Side-chain substitutions in a minibinder against a YdcF family protein

The surface covered by the binder on its target, a YdcF family protein from Motilimonas, was made of helices and loops that mixed hydrophobic side chains with polar and charged ones. All structures and binding effects described here were predicted by computation, and none was measured.

Target sequence: MTQTVDQHGQILWDFLSEESELKPASCIIVMGSIDTRTAERAAQCMLSGLAPVVVFSGNCGRNTEGLFQQTEAELFAEKAVSLGVDPSQVLIEPKATNTGENVKFAMALLAEKGIAVDSVILVHKNFATKRAYATFKQHFDGIEVMVTGPSLTYQTYPNAIISRELFLHTLVGDMQRMKLYPELGHQMALEIPSNAWQSYLALRDLGYTEQIVN

Starting binder, 69 residues: SVSEEELAEFLARLYEKYGIRPDLSDDGPSSSDPDLEADIREFLSSEEFRTMSPDMQSLAKRIFRRLLR

Predicted starting complex, target first:
């Protein structure tokens, strides 16, 4: 009996995606992504009154001579404000280039602004939310952590720009990090079900390897 | 849309030439290849890009930041 590529992808999506029951928190922290649907979810959470402040985190990458005028964080913040978020509630963390830096630099900014954090809502792309949780817990103790992603499914996540092939490569890469990054101290270790690991191996063996490191 | 198709075609050309795709991963591969940067600069100066909606221009720029990260 042979599972299809999509059956494997759905298994990875289900394992990698975490959705908390949201309640009011000290802040919302939004991880960087190319996917503005993350910014839309963050705006929804702010407009629902789930936090008094939101941090958008993310850099413009290696910029040469003004090629990019705004950071990723600034673009996401602009999207959220266009949807009705009060600009006075928005903080911009413009330097982070990965999830670990998103978490650490956003928390440093909040501390710099004198904002006490005893709970946080992390917003990220769906299949990175479990990793966002694990990354936050690796670096901070004593803070309640909730995570959320856009209202998307495995079937609806791909679009004209985020092709199914890119999506599958990214799922496989993110699944690899669930095993690799705890060993490197980047994430808290979480138990990996054998079925999720087997689906990772199956997709890797089929060539979905563009986002695998080492 | 026509704008989405044009961006997708450009990204396909970058993949053909450089073997790299838009990076959805937090720490996936990127390139410091100056030819890649030059091709991206040329696209950003193109009429195709200039006529894109602000949302599509923003998407394209976010993708390019990740490719050059």
């Amino acid at each position: 009996m042979t599972q299809t590529v999509d059956q494997h992808g759905q298994i990875l999506w289900d394992f990698l995606s975490e959705e908390s029951e949201l309640k009011p928190a000290s802040c919302i922290i939004v991880m960087g992504s190319i996917d503005t649907r993350t910014a839309e979810r963050a705006a929804q959470c702010m407009l629902s009154g789930l936090a008094p402040v939101v941090v958008f985190s993310g850099n413009c990458g290696r910029n040469t001579e003004g090629l990019f005028q705004q950071t990723e964080a600034e673009l996401f913040a602009e999207k959220a404000v266009s949807l009705g978020v009060d600009p006075s509630q928005v903080l911009i963390e413009p330097k982070a280039t990965n999830t670990g830096e998103n978490v650490k630099f956003a928390m440093a900014l909040l501390a710099e602004k004198g904002i006490a954090v005893d709970s946080v809502i992390l917003v990220h792309k769906n299949f990175a939310t479990k990793r966002a949780y694990a990354t936050f817990k690796q670096h901070f103790d004593g803070i309640e952590v909730m995570v959320t992603g856009p209202s998307l499914t495995y079937q609806t996540y791909p679009n004209a720009i985020i092709s199914r092939e890119l999506f599958l490569h990214t799922l496989v890469g993110d699944m690899q990090r669930m095993k690799l990054y705890p060993e490197l101290g980047h994430q808290m270790a979480l138990e990996i079900p054998s079925n999720a690991w087997q689906s990772y191996l199956a997709l890797r063996d089929l060539g979905y390897t563009e986002q695998i490191v080492n | 849309s026509v704008s989405e198709e044009e961006l997708a075609e450009f990204l396909a050309r970058l993949y053909e030439k450089y073997g790299i795709r838009p990076d959805l991963s937090d720490d996936g591969p990127s390139s410091s290849d100056p030819d890649l940067e030059a091709d991206i600069r040329e696209f950003l100066s193109s009429e195709e890009f200039r006529t894109m909606s602000p949302d599509m221009q923003s998407l394209a720029k976010r993708i390019f930041r990740r490719l050059l990260r």

Each variant was made from the best design so far, called the template, and compared with it.

The first variant carried L59→T in binder helix 4. The leucine had no assignable contacts, because the starting design could not be placed reliably on the target. The substitution was predicted to be beneficial and entered the template. Threonine only grazed target I34, T36 and I161, contacts too light to explain the gain.

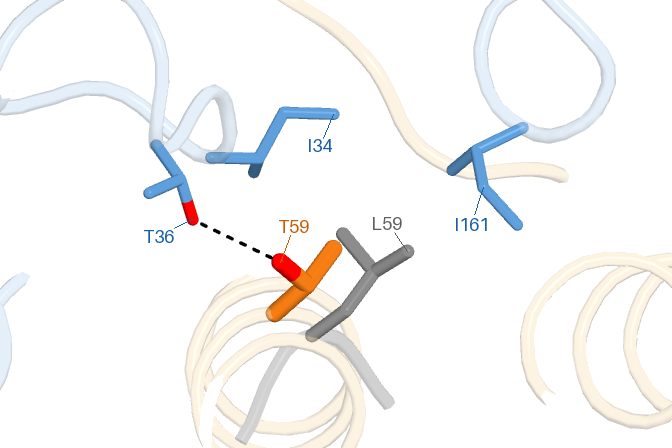
L59→T is shown with the old side chain in gray, the new one in orange, and target I34, T36 and I161 in blue. Dashes in these pictures mark polar contacts in a single prediction; the description keeps to bonds found in a majority of the models.

S25→Q replaced a loop serine that lightly touched target K125, T170, D174, R177 and Q211. The predicted effect was neutral, and serine stayed. Glutamine hydrogen-bonded to target D174, R177, Q211 and the T170 backbone. Those bonds may only have repaid the cost of dehydrating and immobilizing a flexible polar side chain.

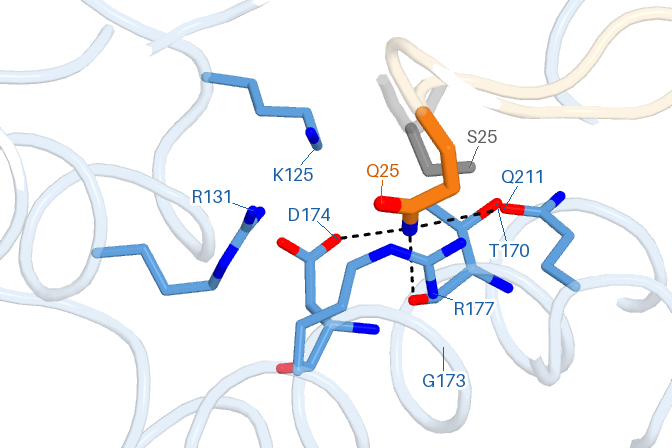
S25→Q is shown with target T170, D174, R177 and Q211.

R65→L removed a helix 4 arginine that lay against target F68 and hydrogen-bonded to N59 and the Q70 backbone. It too was predicted to be neutral and was not kept. Leucine rested on target F68, T71 and E72, while contacts elsewhere came and went. New packing perhaps just balanced the lost interactions.

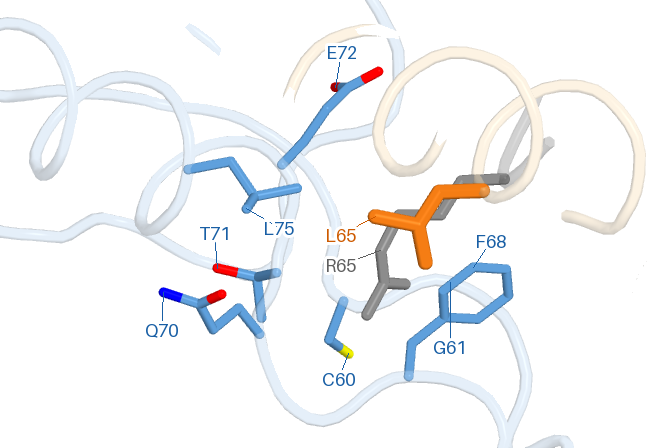
R65→L is shown with target F68, Q70, T71 and E72.

The next variant combined L24→H and S31→N in the loop with L68→D in helix 4. L24 had nestled against target I34, I162 and T170, its backbone bonded to K125. S31 had brushed target R62, to which the L68 backbone also bonded. The set was predicted to be strongly deleterious and was discarded. No reliable binding mode remained, possibly because two hydrophobic leucines had become polar.

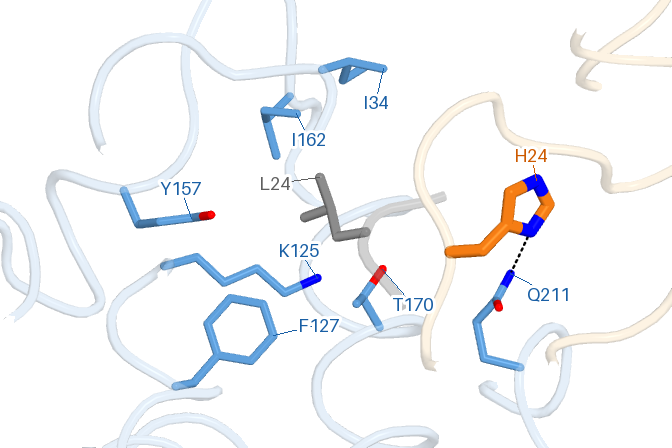
L24→H is shown with target I34, K125, I162 and T170.

L11→W in helix 1 came with R62→I and R66→K in helix 4. L11 had grazed target I161. Binder R62 had bonded to the target S33 backbone and lain against I34, E72, L75 and F76, while R66 touched target S33, I34 and C60 and formed a salt bridge with E72. Predicted to destabilize the complex greatly, the variant was dropped. It could not be placed with confidence, so contacts could not reveal the cause.

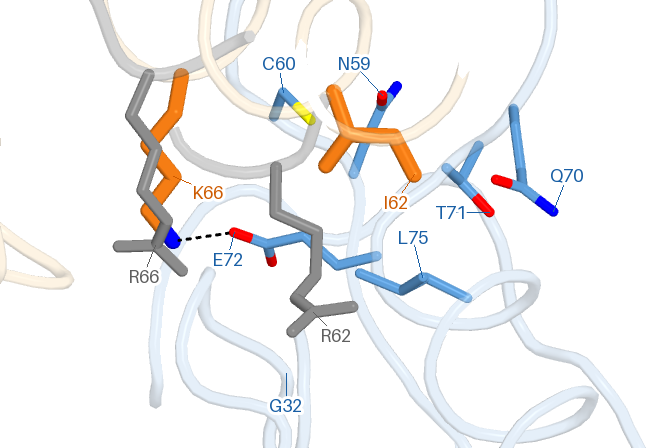
R62→I and R66→K are shown with target G32, C60, E72 and L75.

R65→M again replaced the arginine that met target N59, F68 and Q70. This substitution was predicted to be strongly beneficial and gave the new template. Methionine packed against target F68, T71 and E72, as leucine had, and also reached C60. Elsewhere, binder R66 gained a bond to the target G32 backbone but left S33 and C60. Since leucine had been neutral, methionine's reach and flexibility probably mattered more than hydrophobicity alone.

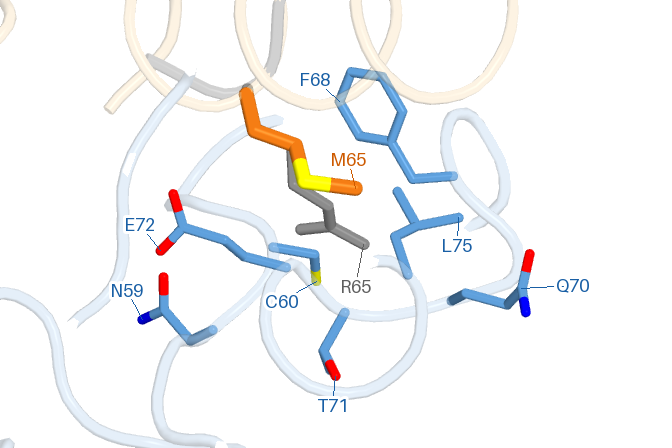
R65→M is shown with target C60, F68, T71 and E72.

Another variant joined the loop substitutions D26→T and D27→L to R62→N. D26 had touched target N98, hydrogen-bonded to T99 and paired with R131; D27 had paired with target R177 and bonded to Y181. Binder R62 had covered target I34, E72, L75 and F76, with bonds to S33, I34 and T36. The predicted effect was strongly deleterious, and the template stood. T26 barely reached target Y181, L27 lay on T97, and N62 kept only I34. Lost salt bridges and reduced packing could both have contributed.

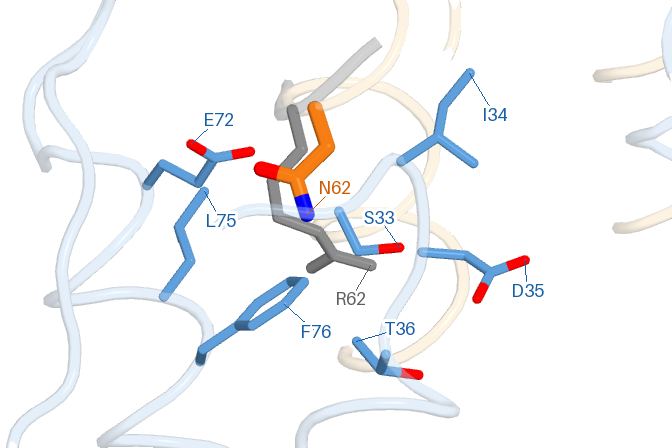
R62→N is shown with target I34, T36, E72, L75 and F76.

Y15→R in helix 1 was paired with K61→W in helix 4. The tyrosine had hydrogen-bonded to target E210, and the lysine had leaned on F68 and L75. The pair was predicted to destabilize the complex severely and was set aside. Arginine formed a salt bridge with target E210, and tryptophan kept the lysine's partners. The cost may have lain elsewhere, as hydrogen bonds to target S33 and T36 disappeared.

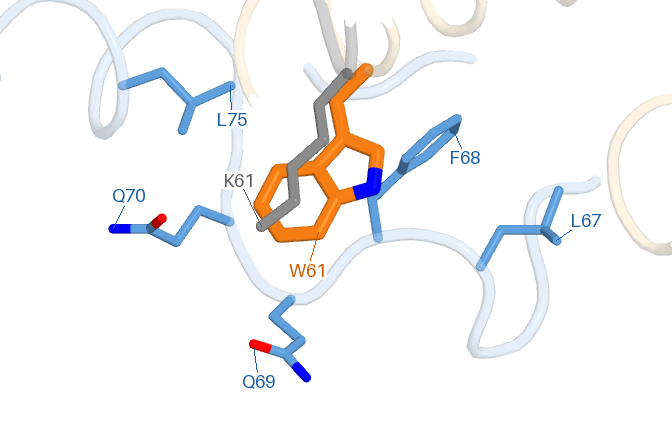
K61→W is shown with target L67, F68 and L75.

P54→R changed a helix 4 proline that had no lasting contact with the target. It was predicted to be neutral, so proline remained. Arginine found no steady partner either, which likely explained the result.

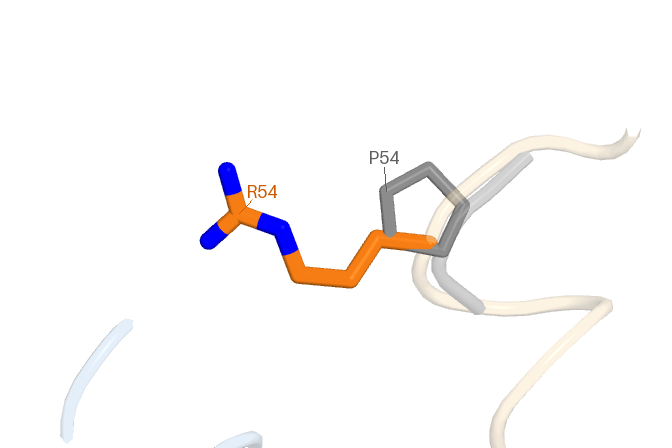
P54→R is shown with no target residue near enough to draw.

E4→L in helix 1 accompanied S58→F in helix 4. E4 had rested on target A160, and S58 had just reached L75. The variant was predicted to be highly deleterious and was rejected. Leucine touched target A160 and I161, and phenylalanine spread over T36, L75, F76 and K79. However, binder D55, M56 and T59 lost contacts, suggesting that the bulky ring displaced its neighbors.

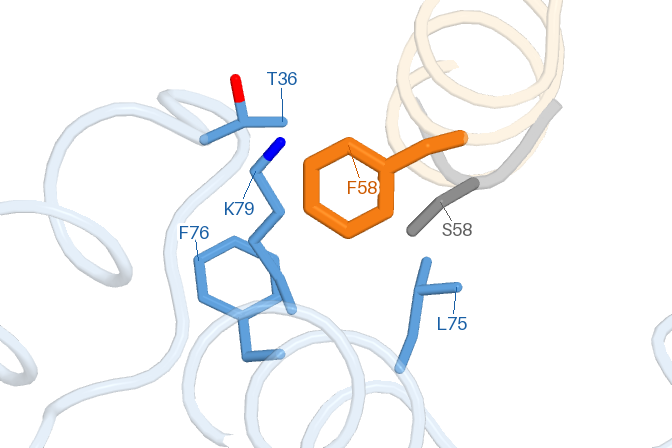
S58→F is shown with target T36, L75, F76 and K79.

L7→V in helix 1 was combined with L24→R and D26→N. L7 had touched target I161, L24 had occupied a largely hydrophobic patch including I34, F127, I162 and L166, and D26 had engaged T99 and R131. A large destabilization was predicted, and none was retained. The binder lacked a dependable placement, plausibly because a charge entered a greasy site while another left a salt bridge.

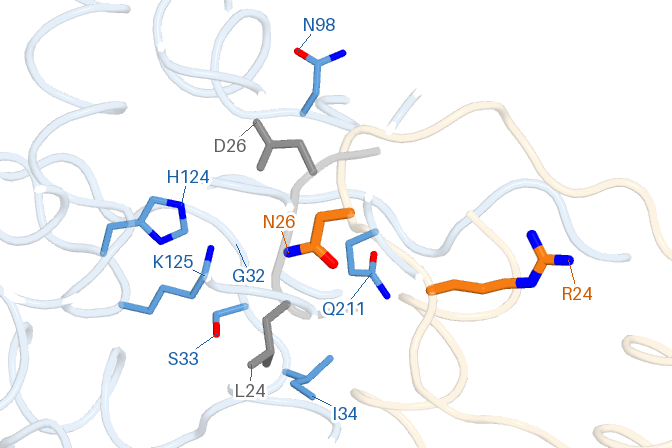
L24→R and D26→N are shown with the variant laid onto the template's pose, near target I34, N98 and K125.

S58→I, K61→Q and R62→L all fell in helix 4. All three old residues had touched target L75, the serine only faintly; the lysine also met F68, and the arginine S33, I34, T36, E72 and F76. Together they were predicted to stabilize the complex and were carried forward. I58 contacted target T36, L75, E78 and K79, Q61 lay on L75, and L62 preserved the arginine's packing without its hydrogen bonds. Medium-sized aliphatic side chains seemed to suit this face, although no substitution was isolated.

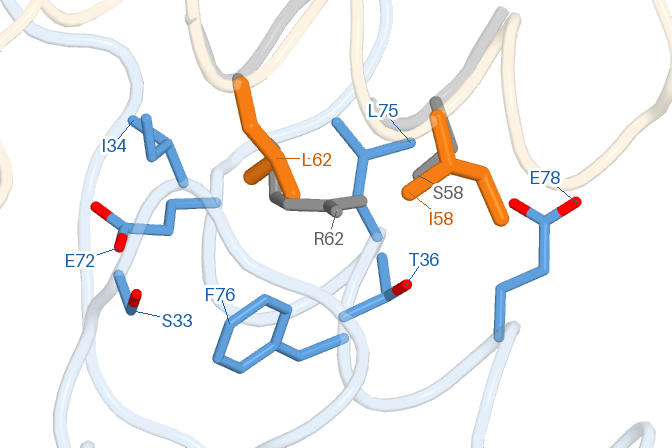
R62→L and S58→I are shown with target I34, T36, L75 and F76.

P54→R returned alongside I63→N, also in helix 4. Proline still lacked a partner, and isoleucine touched target I34. The pair was predicted to be beneficial and joined the template. R54 now formed a salt bridge with target E78 and a hydrogen bond to Q70, while N63 bonded to the I34 backbone. Either could have helped, since the helix had changed since P54→R was tried alone.

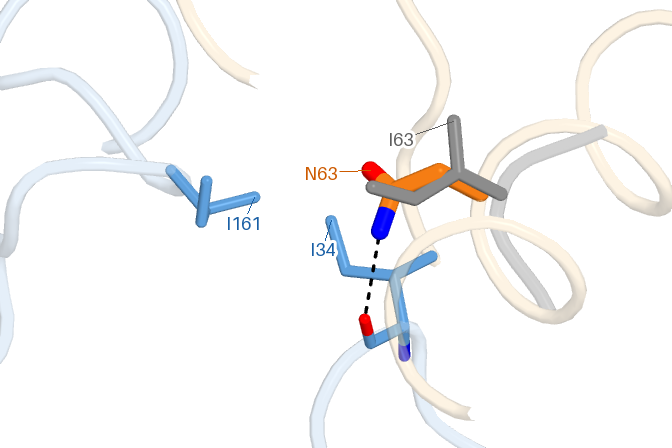
I63→N is shown with target I34 and I161.

D23→S and S32→K altered loop residues in faint contact with the target, the former with I34 and Q211 and the latter with R62. Predicted to stabilize the complex, both were adopted. S23 only skimmed target Q211, K32 lay against target R62, and binder R69 gained a salt bridge with E72. The local contacts explained little, so the benefit may have been indirect.

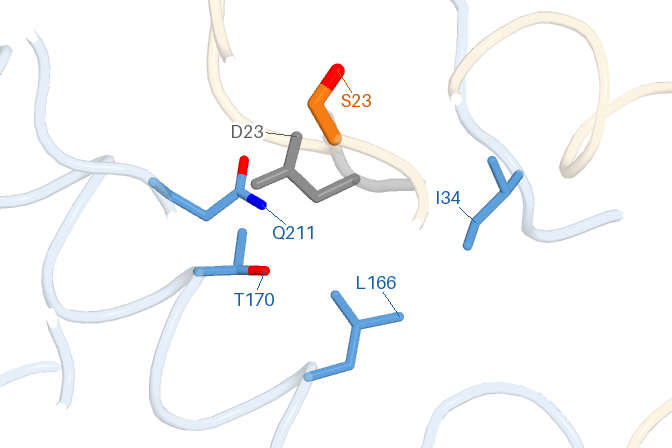
D23→S is shown with target I34, L166, T170 and Q211.

E4→F and S25→V replaced a glutamate resting on target A160 and I161 and a serine now hydrogen-bonded to D174. The prediction was neutral, leaving the template unchanged. Phenylalanine added target N159, and valine touched T170, G173, D174, R177 and Q211. Losing the hydrogen bond and some helix 4 packing may have offset these gains.

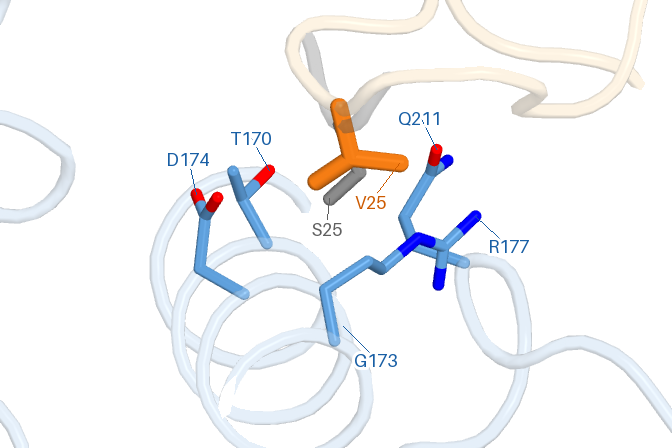
S25→V is shown with target T170, G173, D174, R177 and Q211.

The best design overall carried D23→S, S32→K, P54→R, S58→I, L59→T, K61→Q, R62→L, I63→N and R65→M. It was predicted to form a far more stable complex than the starting binder, with a confidently modelled interface.

Final sequence: SVSEEELAEFLARLYEKYGIRPSLSDDGPSSKDPDLEADIREFLSSEEFRTMSRDMQITAQLNFMRLLR

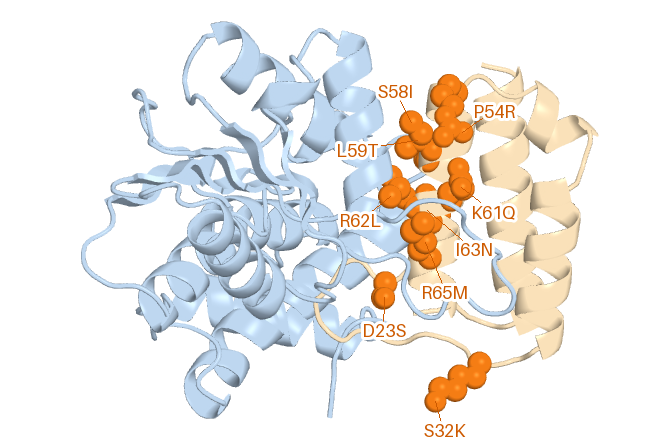
The final complex is shown with the target in pale blue, the binder in pale orange, and side chains differing from the start as orange spheres.

Against this target, the predictions favored a helix 4 with methionine at 65 reaching target C60 and F68, and threonine rather than leucine at 59. With support only from combined substitutions, they also favored isoleucine at 58 and leucine at 62 around target L75, arginine at 54 near E78, and asparagine at 63 beside I34. In the binder loop, they favored keeping hydrophobic L24 against target I34 and acidic D26 against target R131. Variants that replaced these loop anchors, or put large aromatic rings at binder 58 or 61, fared much worse, though each carried other changes. Extra contacts at binder 4 and 25 brought no predicted gain.